# Fitting a helical minibinder to an archaeal SCP2 domain

Oily side chains gain from being covered, while charged and polar groups pay a price for losing water unless they find a new partner. Both kinds sit close together at this site on the SCP2 sterol-binding domain-containing protein from a Candidatus Bathyarchaeota archaeon, and our 82-residue minibinder has to accommodate them all. Every structure and outcome here comes from a computational model, so the effects are plausible predictions that have not been measured.

Target sequence: MSDPFSILKENLEGNLDRITPVIKGWSKVFQFKVSDGEPFYIEFKNDKATVVKGEHKSPIATLIIKKEDLVKIIRGELDANQAFFKGVLKISGNILETLNLKKVLDTLRK

Starting binder: SSVEEAEEALEGLREWAEQMEENGVGFDEELYDSLMKAVEESDWSEEDKELFRRLLEELYDPGYNMVRIVDRFMREFRRFHQ

Folding the sequences together gives this model.
Amino acid sequence: MSDPFSILKENLEGNLDRITPVIKGWSKVFQFKVSDGEPFYIEFKNDKATVVKGEHKSPIATLIIKKEDLVKIIRGELDANQAFFKGVLKISGNILETLNLKKVLDTLRK
Amino acid sequence: SSVEEAEEALEGLREWAEQMEENGVGFDEELYDSLMKAVEESDWSEEDKELFRRLLEELYDPGYNMVRIVDRFMREFRRFHQ
């Protein structure tokens, strides 16, 4: 139930029509390193989003965070920008692209 | 500690500033408002909050020199806490 991989997979892959305007033309991979869980990544390609277990060889950005905090971000209970500002969320790679990822996640949150 | 948390926040802002400056983008109103709220809700000292208010105001849509701005405030922060 509180598994961020499963939540993101269902939300992104099950709501393609809602995010298509935002992700059109994207070719990007966002890696999640969950410090107390299994790594996974989101691949945006061919106007689709796919959530995949494991590590990708060339992500545009890597987000490092605890499982509980990531679930809070997905649910909108913790703001991702504030989390990064306060060090709860660490990011390596293209930090600006994670702002684009946030826009996708915000779109899915009603 | 609250001082260590504030210092980490300055380092994060520097990373944002570096990439924003490199890409010709600035802090938009939404990011500014969000971070200002985080500062106001923190348990940081009033002196540290005031430093962050000034820093965020300077970062809000400056167009350039964002890293230099953050570095100036980082030096002020470190001098104050020595």

Each mutant is made from the baseline, the best design so far, and compared with it. All replacements are in the binder.

## Along the first helix

We begin with E8N+L13Q. E8 forms a salt bridge with the target's K90, and L13 rests against its F85. The mutant ranks lower. N8 has no steady partner, while Q13 still reaches F85. Losing the charge pair and putting an amide against an aromatic ring could each contribute.

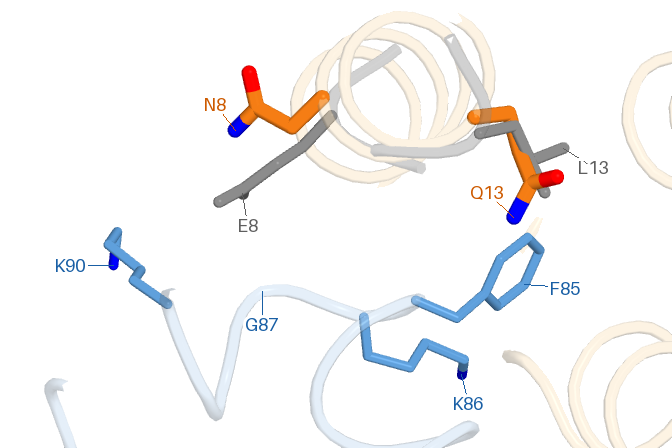
E8N+L13Q near the target's F85 and K90, with old side chains in gray, new ones in orange and target residues in blue. Throughout, dashed lines are the polar contacts of just the one model drawn; the text goes by what most predictions agree on, which may be fewer bonds.

S2P changes a residue near the binder's N-terminus that has no steady target contact. The ranking is essentially unchanged, and the baseline stays. Proline makes no lasting contact either, and is probably tolerated because the start of a helix can accept its rigid ring.

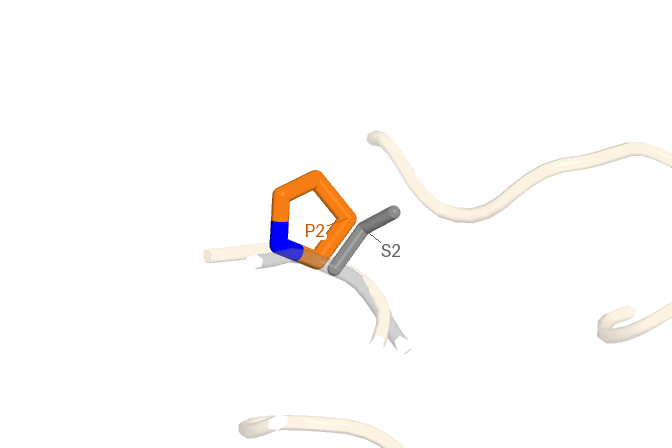
S2P, with no target residue close enough to be drawn.

In G12M+Q19S, the glycine being replaced only grazes the target's F84. Q19 hydrogen-bonds to the target backbone at G93, I95 and L96, and lies against N94, I95 and L96. The pair is computed to be strongly unfavorable. The model cannot place this binder with confidence, so there are no contacts to show which replacement is responsible.

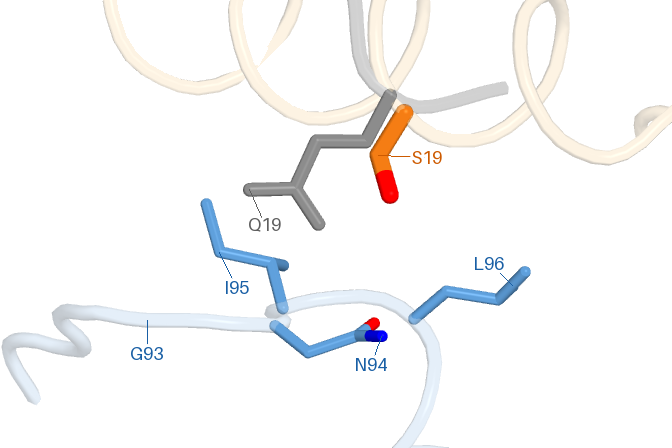
Q19S beside the target's G93, N94, I95 and L96.

Q19I changes that same hydrogen-bonding glutamine alone. It ranks far lower, again without a reliable bound structure. Isoleucine removes the amide and adds a branch close to the helix backbone, a shape that may fit poorly here.

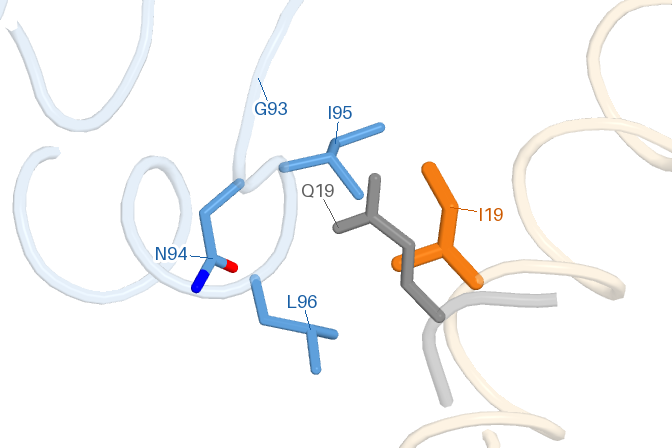
Q19I with target residues G93 through L96.

Q19E+Y32F swaps the glutamine's amide for an acid and alters a second-helix tyrosine with no steady target contact. This mutant also ranks far lower. E19 keeps only the contact with the target's L96, and F32 finds no partner. Elsewhere, the binder's S34 loses a hydrogen bond to the target's Q82, and its E30 comes close to the like-charged target residue D106. A carboxylate cannot donate hydrogen bonds and is costly to bury, which may explain part of the drop.

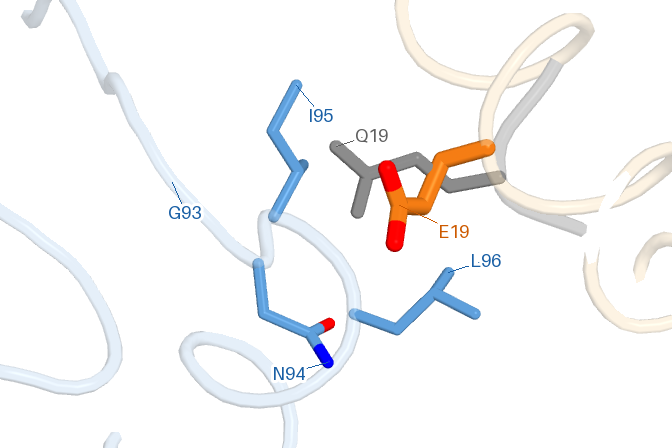
Q19E next to the target's G93, N94, I95 and L96.

## Around the target's aromatic rings

Binder residues V39 and W44 both lean on the target's F85, and W44 also meets K86. Replacing them with V39F+W44D is computed to be highly unfavorable. No dependable binding mode emerges. Phenylalanine may crowd F85, while aspartate would trade a broad aromatic surface for a small charge.

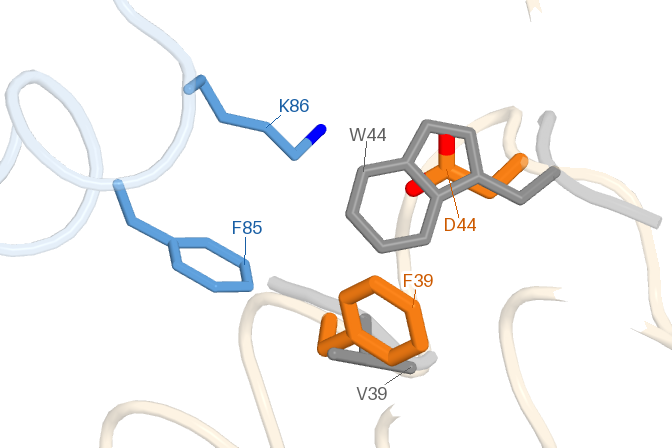
V39F+W44D laid onto the earlier design's pose, with the target's F85 and K86.

A9W+G12F puts aromatic rings where alanine touches the target's F85 and glycine skims F84. The result ranks far below the baseline, and its placement is uncertain. A likely reason is that the helix runs too close to the target for so much added bulk.

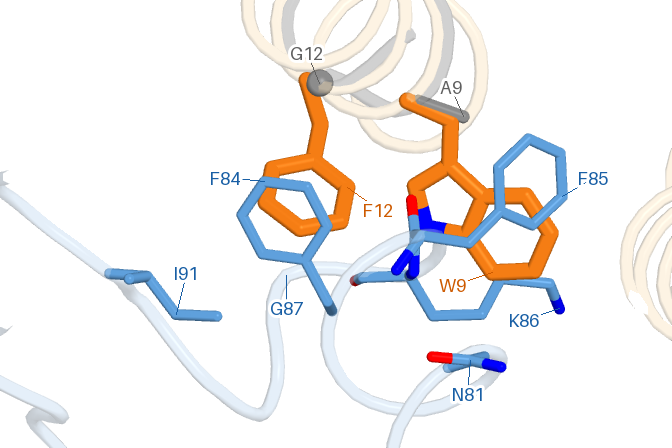
A9W+G12F laid onto the earlier design's pose, near the target's F84, F85 and K86.

## Polar contacts at the rim

On the second helix, S34 hydrogen-bonds to the target's D79 and Q82, and its backbone also bonds to Q82. S34N is computed to be very unfavorable, leaving the model unsure how the proteins meet. Asparagine is polar too, but its longer reach may not suit a spacing that fits serine's hydroxyl.

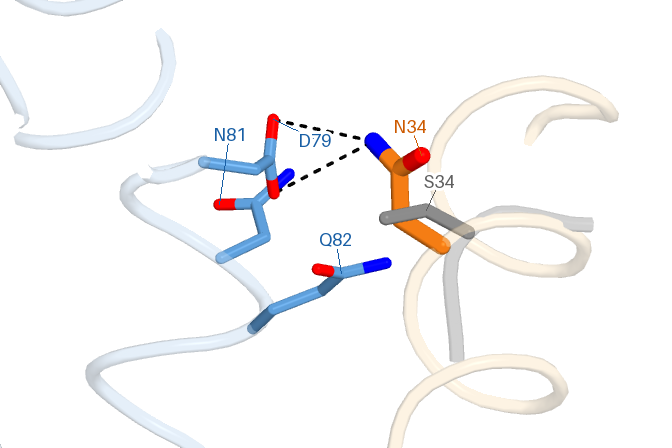
S34N with the target's D79, N81 and Q82.

E5I replaces a first-helix glutamate that lies along the target's K86 and forms a salt bridge with it. This one ranks lower. Isoleucine still touches the lysine but cannot pair with its charge, which probably accounts for the difference.

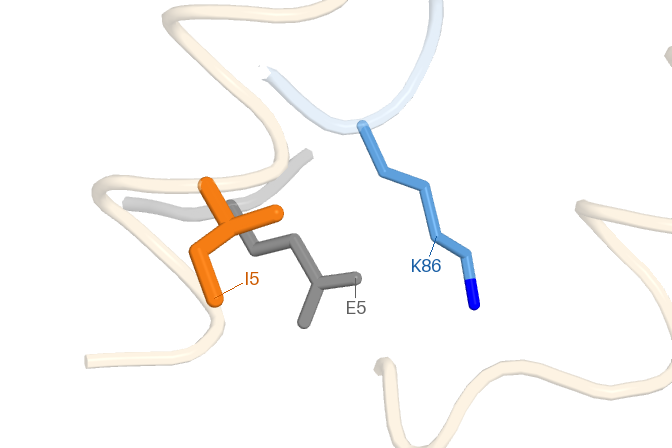
E5I beside the target's K86.

E15R reverses the charge of a residue that only brushes the target's F84, I91 and I95. The mutant ranks higher and becomes the baseline. R15 hydrogen-bonds to the backbone of I91 and settles against I95. Arginine seems to suit this mixed surface because its hydrocarbon stem can cover an oily side chain while its tip donates to a backbone carbonyl.

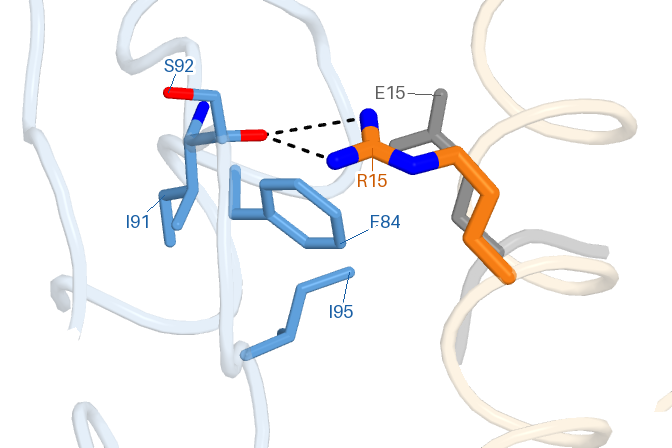
E15R among the target's F84, I91, S92 and I95.

## Where the helices meet the target

K37S+A38I alters neighbors on the second helix. K37 has only a glancing contact with the target's Q82, whereas A38 sits against Q82 and F85. The mutant ranks far lower and yields no trustworthy complex. Isoleucine may be too large for alanine's space, though the lysine replacement could matter as well.

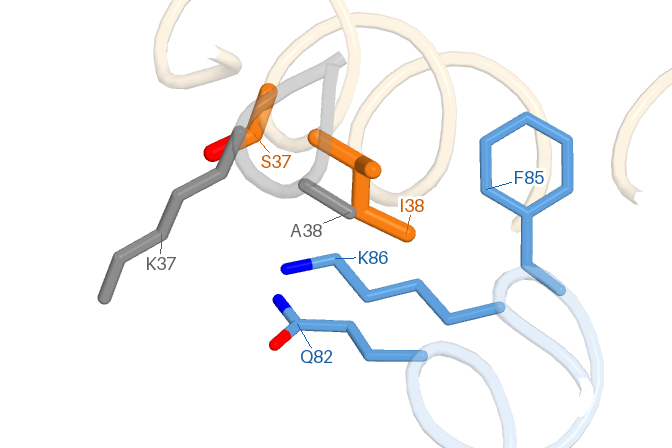
K37S+A38I near the target's Q82, F85 and K86.

R15V shortens the arginine that bonds to the target's I91 backbone and covers I95. It is computed to be unfavorable. Valine keeps the I95 contact but loses the hydrogen bond, and the binder's E8 no longer pairs with the target's K90. This suggests that a hydrophobic contact supplies only part of what arginine offers.

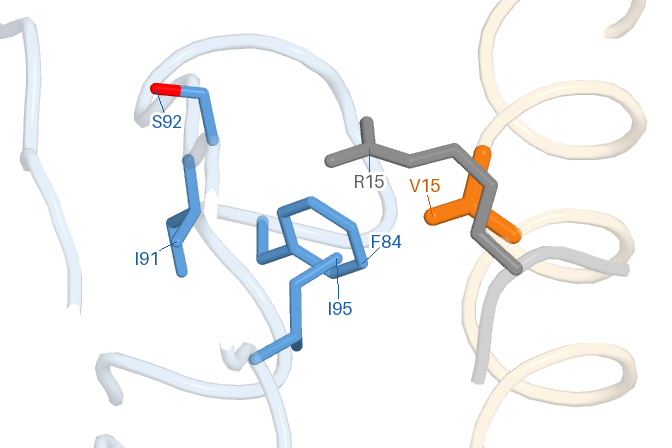
R15V with the target's F84, I91, S92 and I95.

G12N+Q19A revisits the glycine beside the target's F84 and the glutamine bonded to its G93, I95 and L96 backbone. The combination ranks higher and is carried forward along with R15. N12 lies against F84 and hydrogen-bonds to the backbone of F84 and F85. A19 touches only L96, and the binder's E5 loses its contacts with the target's K86.

The new bonds at position 12 plausibly offset those given up at 19, while alanine is compact and favors a helix. Neither replacement is tested alone, so the credit belongs to the pair. In this setting, at least, the model can do without Q19.

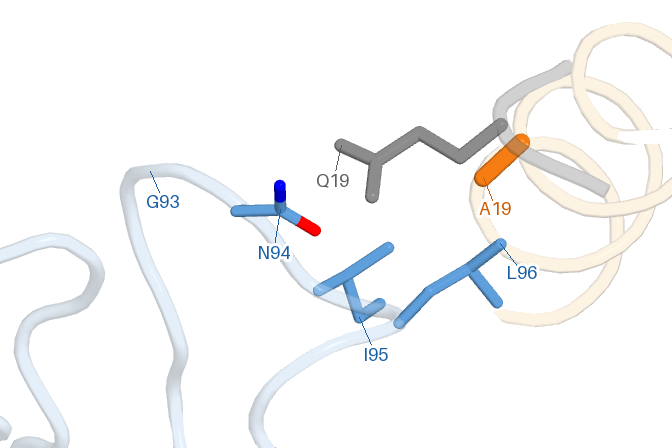
Q19A beside target residues G93 through L96.

L31F enlarges a second-helix leucine that rests on the target's N81. It ranks below the new baseline. F31 still meets N81, but the binder's S34 loses a hydrogen bond to the target's Q82, so the ring may be nudging the helix out of position.

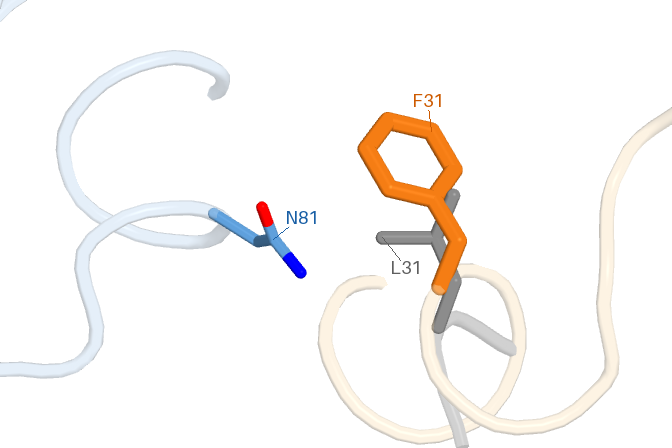
L31F next to the target's N81.

## The first helix's inner face

A9T adds a hydroxyl and a methyl group to the alanine touching the target's F85. The replacement is computed to be strongly unfavorable. T9 keeps that contact and even gains a hydrogen bond to the F85 backbone, but the binder's W44 comes away from F85. The branched side chain apparently disturbs packing that is worth more than the new bond.

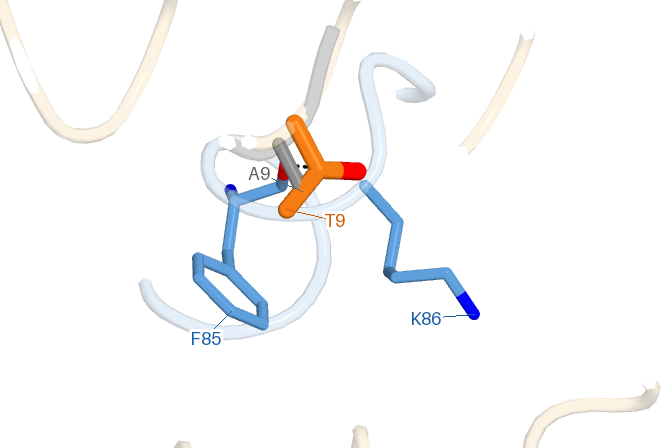
A9T with the target's F85 and K86.

A9T+K37R combines the same replacement beside F85 with a change to the lysine that grazes the target's Q82. It too ranks far below the baseline. T9 bonds as before, R37 hardly reaches Q82, and the binder's E5 regains its packing and salt bridge with the target's K86. W44 again loses F85, supporting the idea that threonine disrupts this cluster.

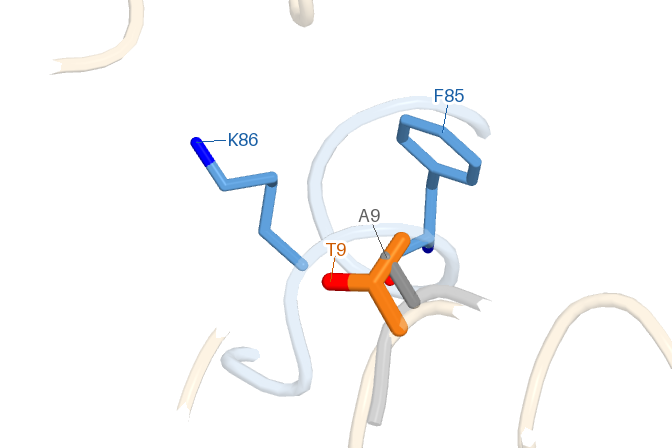
A9T in the double mutant, near the target's F85 and K86.

W16L+F80L shrinks a tryptophan that spans the target's N81, F84 and I95, along with a fourth-helix phenylalanine that has no steady target contact. The pair ranks about level with the baseline and is not kept. L16 only skims the target's F84, I95 and L96, and the binder's L80 remains without a partner.

Other contacts shift. The binder's E30 pairs with the target's K102 but also nears its negatively charged D106, the binder's L35 reaches N81, and S34 loses a hydrogen bond to Q82. Gains and losses may cancel, although the contacts alone do not explain why the tryptophan is so little missed.

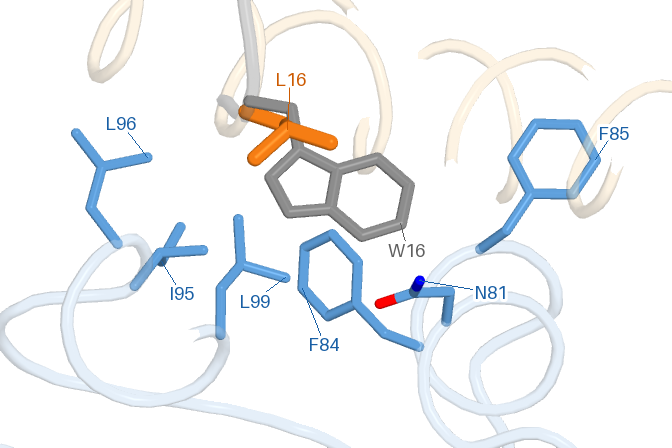
W16L among the target's N81, F84, I95 and L96.

## The whole interface

The best design carries G12N+E15R+Q19A. It ranks far higher than the starting binder, and its interface is predicted with confidence.

Final binder: SSVEEAEEALENLRRWAEAMEENGVGFDEELYDSLMKAVEESDWSEEDKELFRRLLEELYDPGYNMVRIVDRFMREFRRFHQ

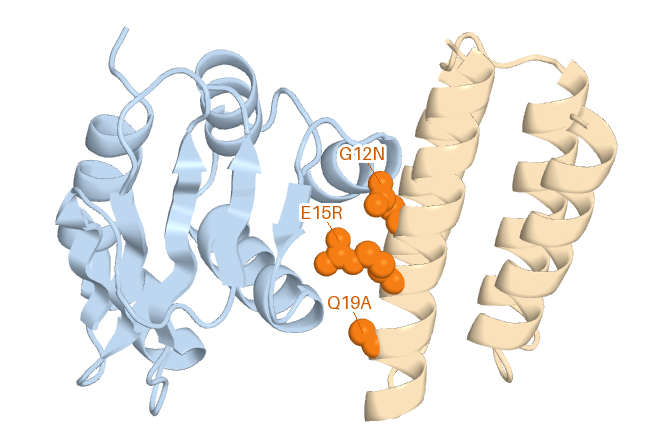
The final complex, with the target in pale blue, the binder in pale orange and side chains that differ from the start as orange spheres.

The predictions favor a close-fitting hydrophobic pocket around the target's F85, built from the binder's A9, L13, L35, A38, V39, W44 and F52. Positions 9 and 38 appear to need small side chains. Beside the pocket, W16 covers the target's N81, F84 and I95, though leucine is tolerated there alongside F80L. Leucine is preferred to phenylalanine at binder position 31.

Around this core, the model favors polar groups that reach specific target partners: arginine at 15 for the I91 backbone, serine at 34 for D79 and Q82, and asparagine at 12 for the F84 and F85 backbone, paired with alanine at 19 against L96. Glutamate at 8 keeps its salt bridge to K90, while E5's link to K86 appears more dependent on context. The predictions argue against bulky hydrophobic residues at 12, isoleucine or an acid at 19, and any new hydrogen bond that comes at the expense of the packing around F85.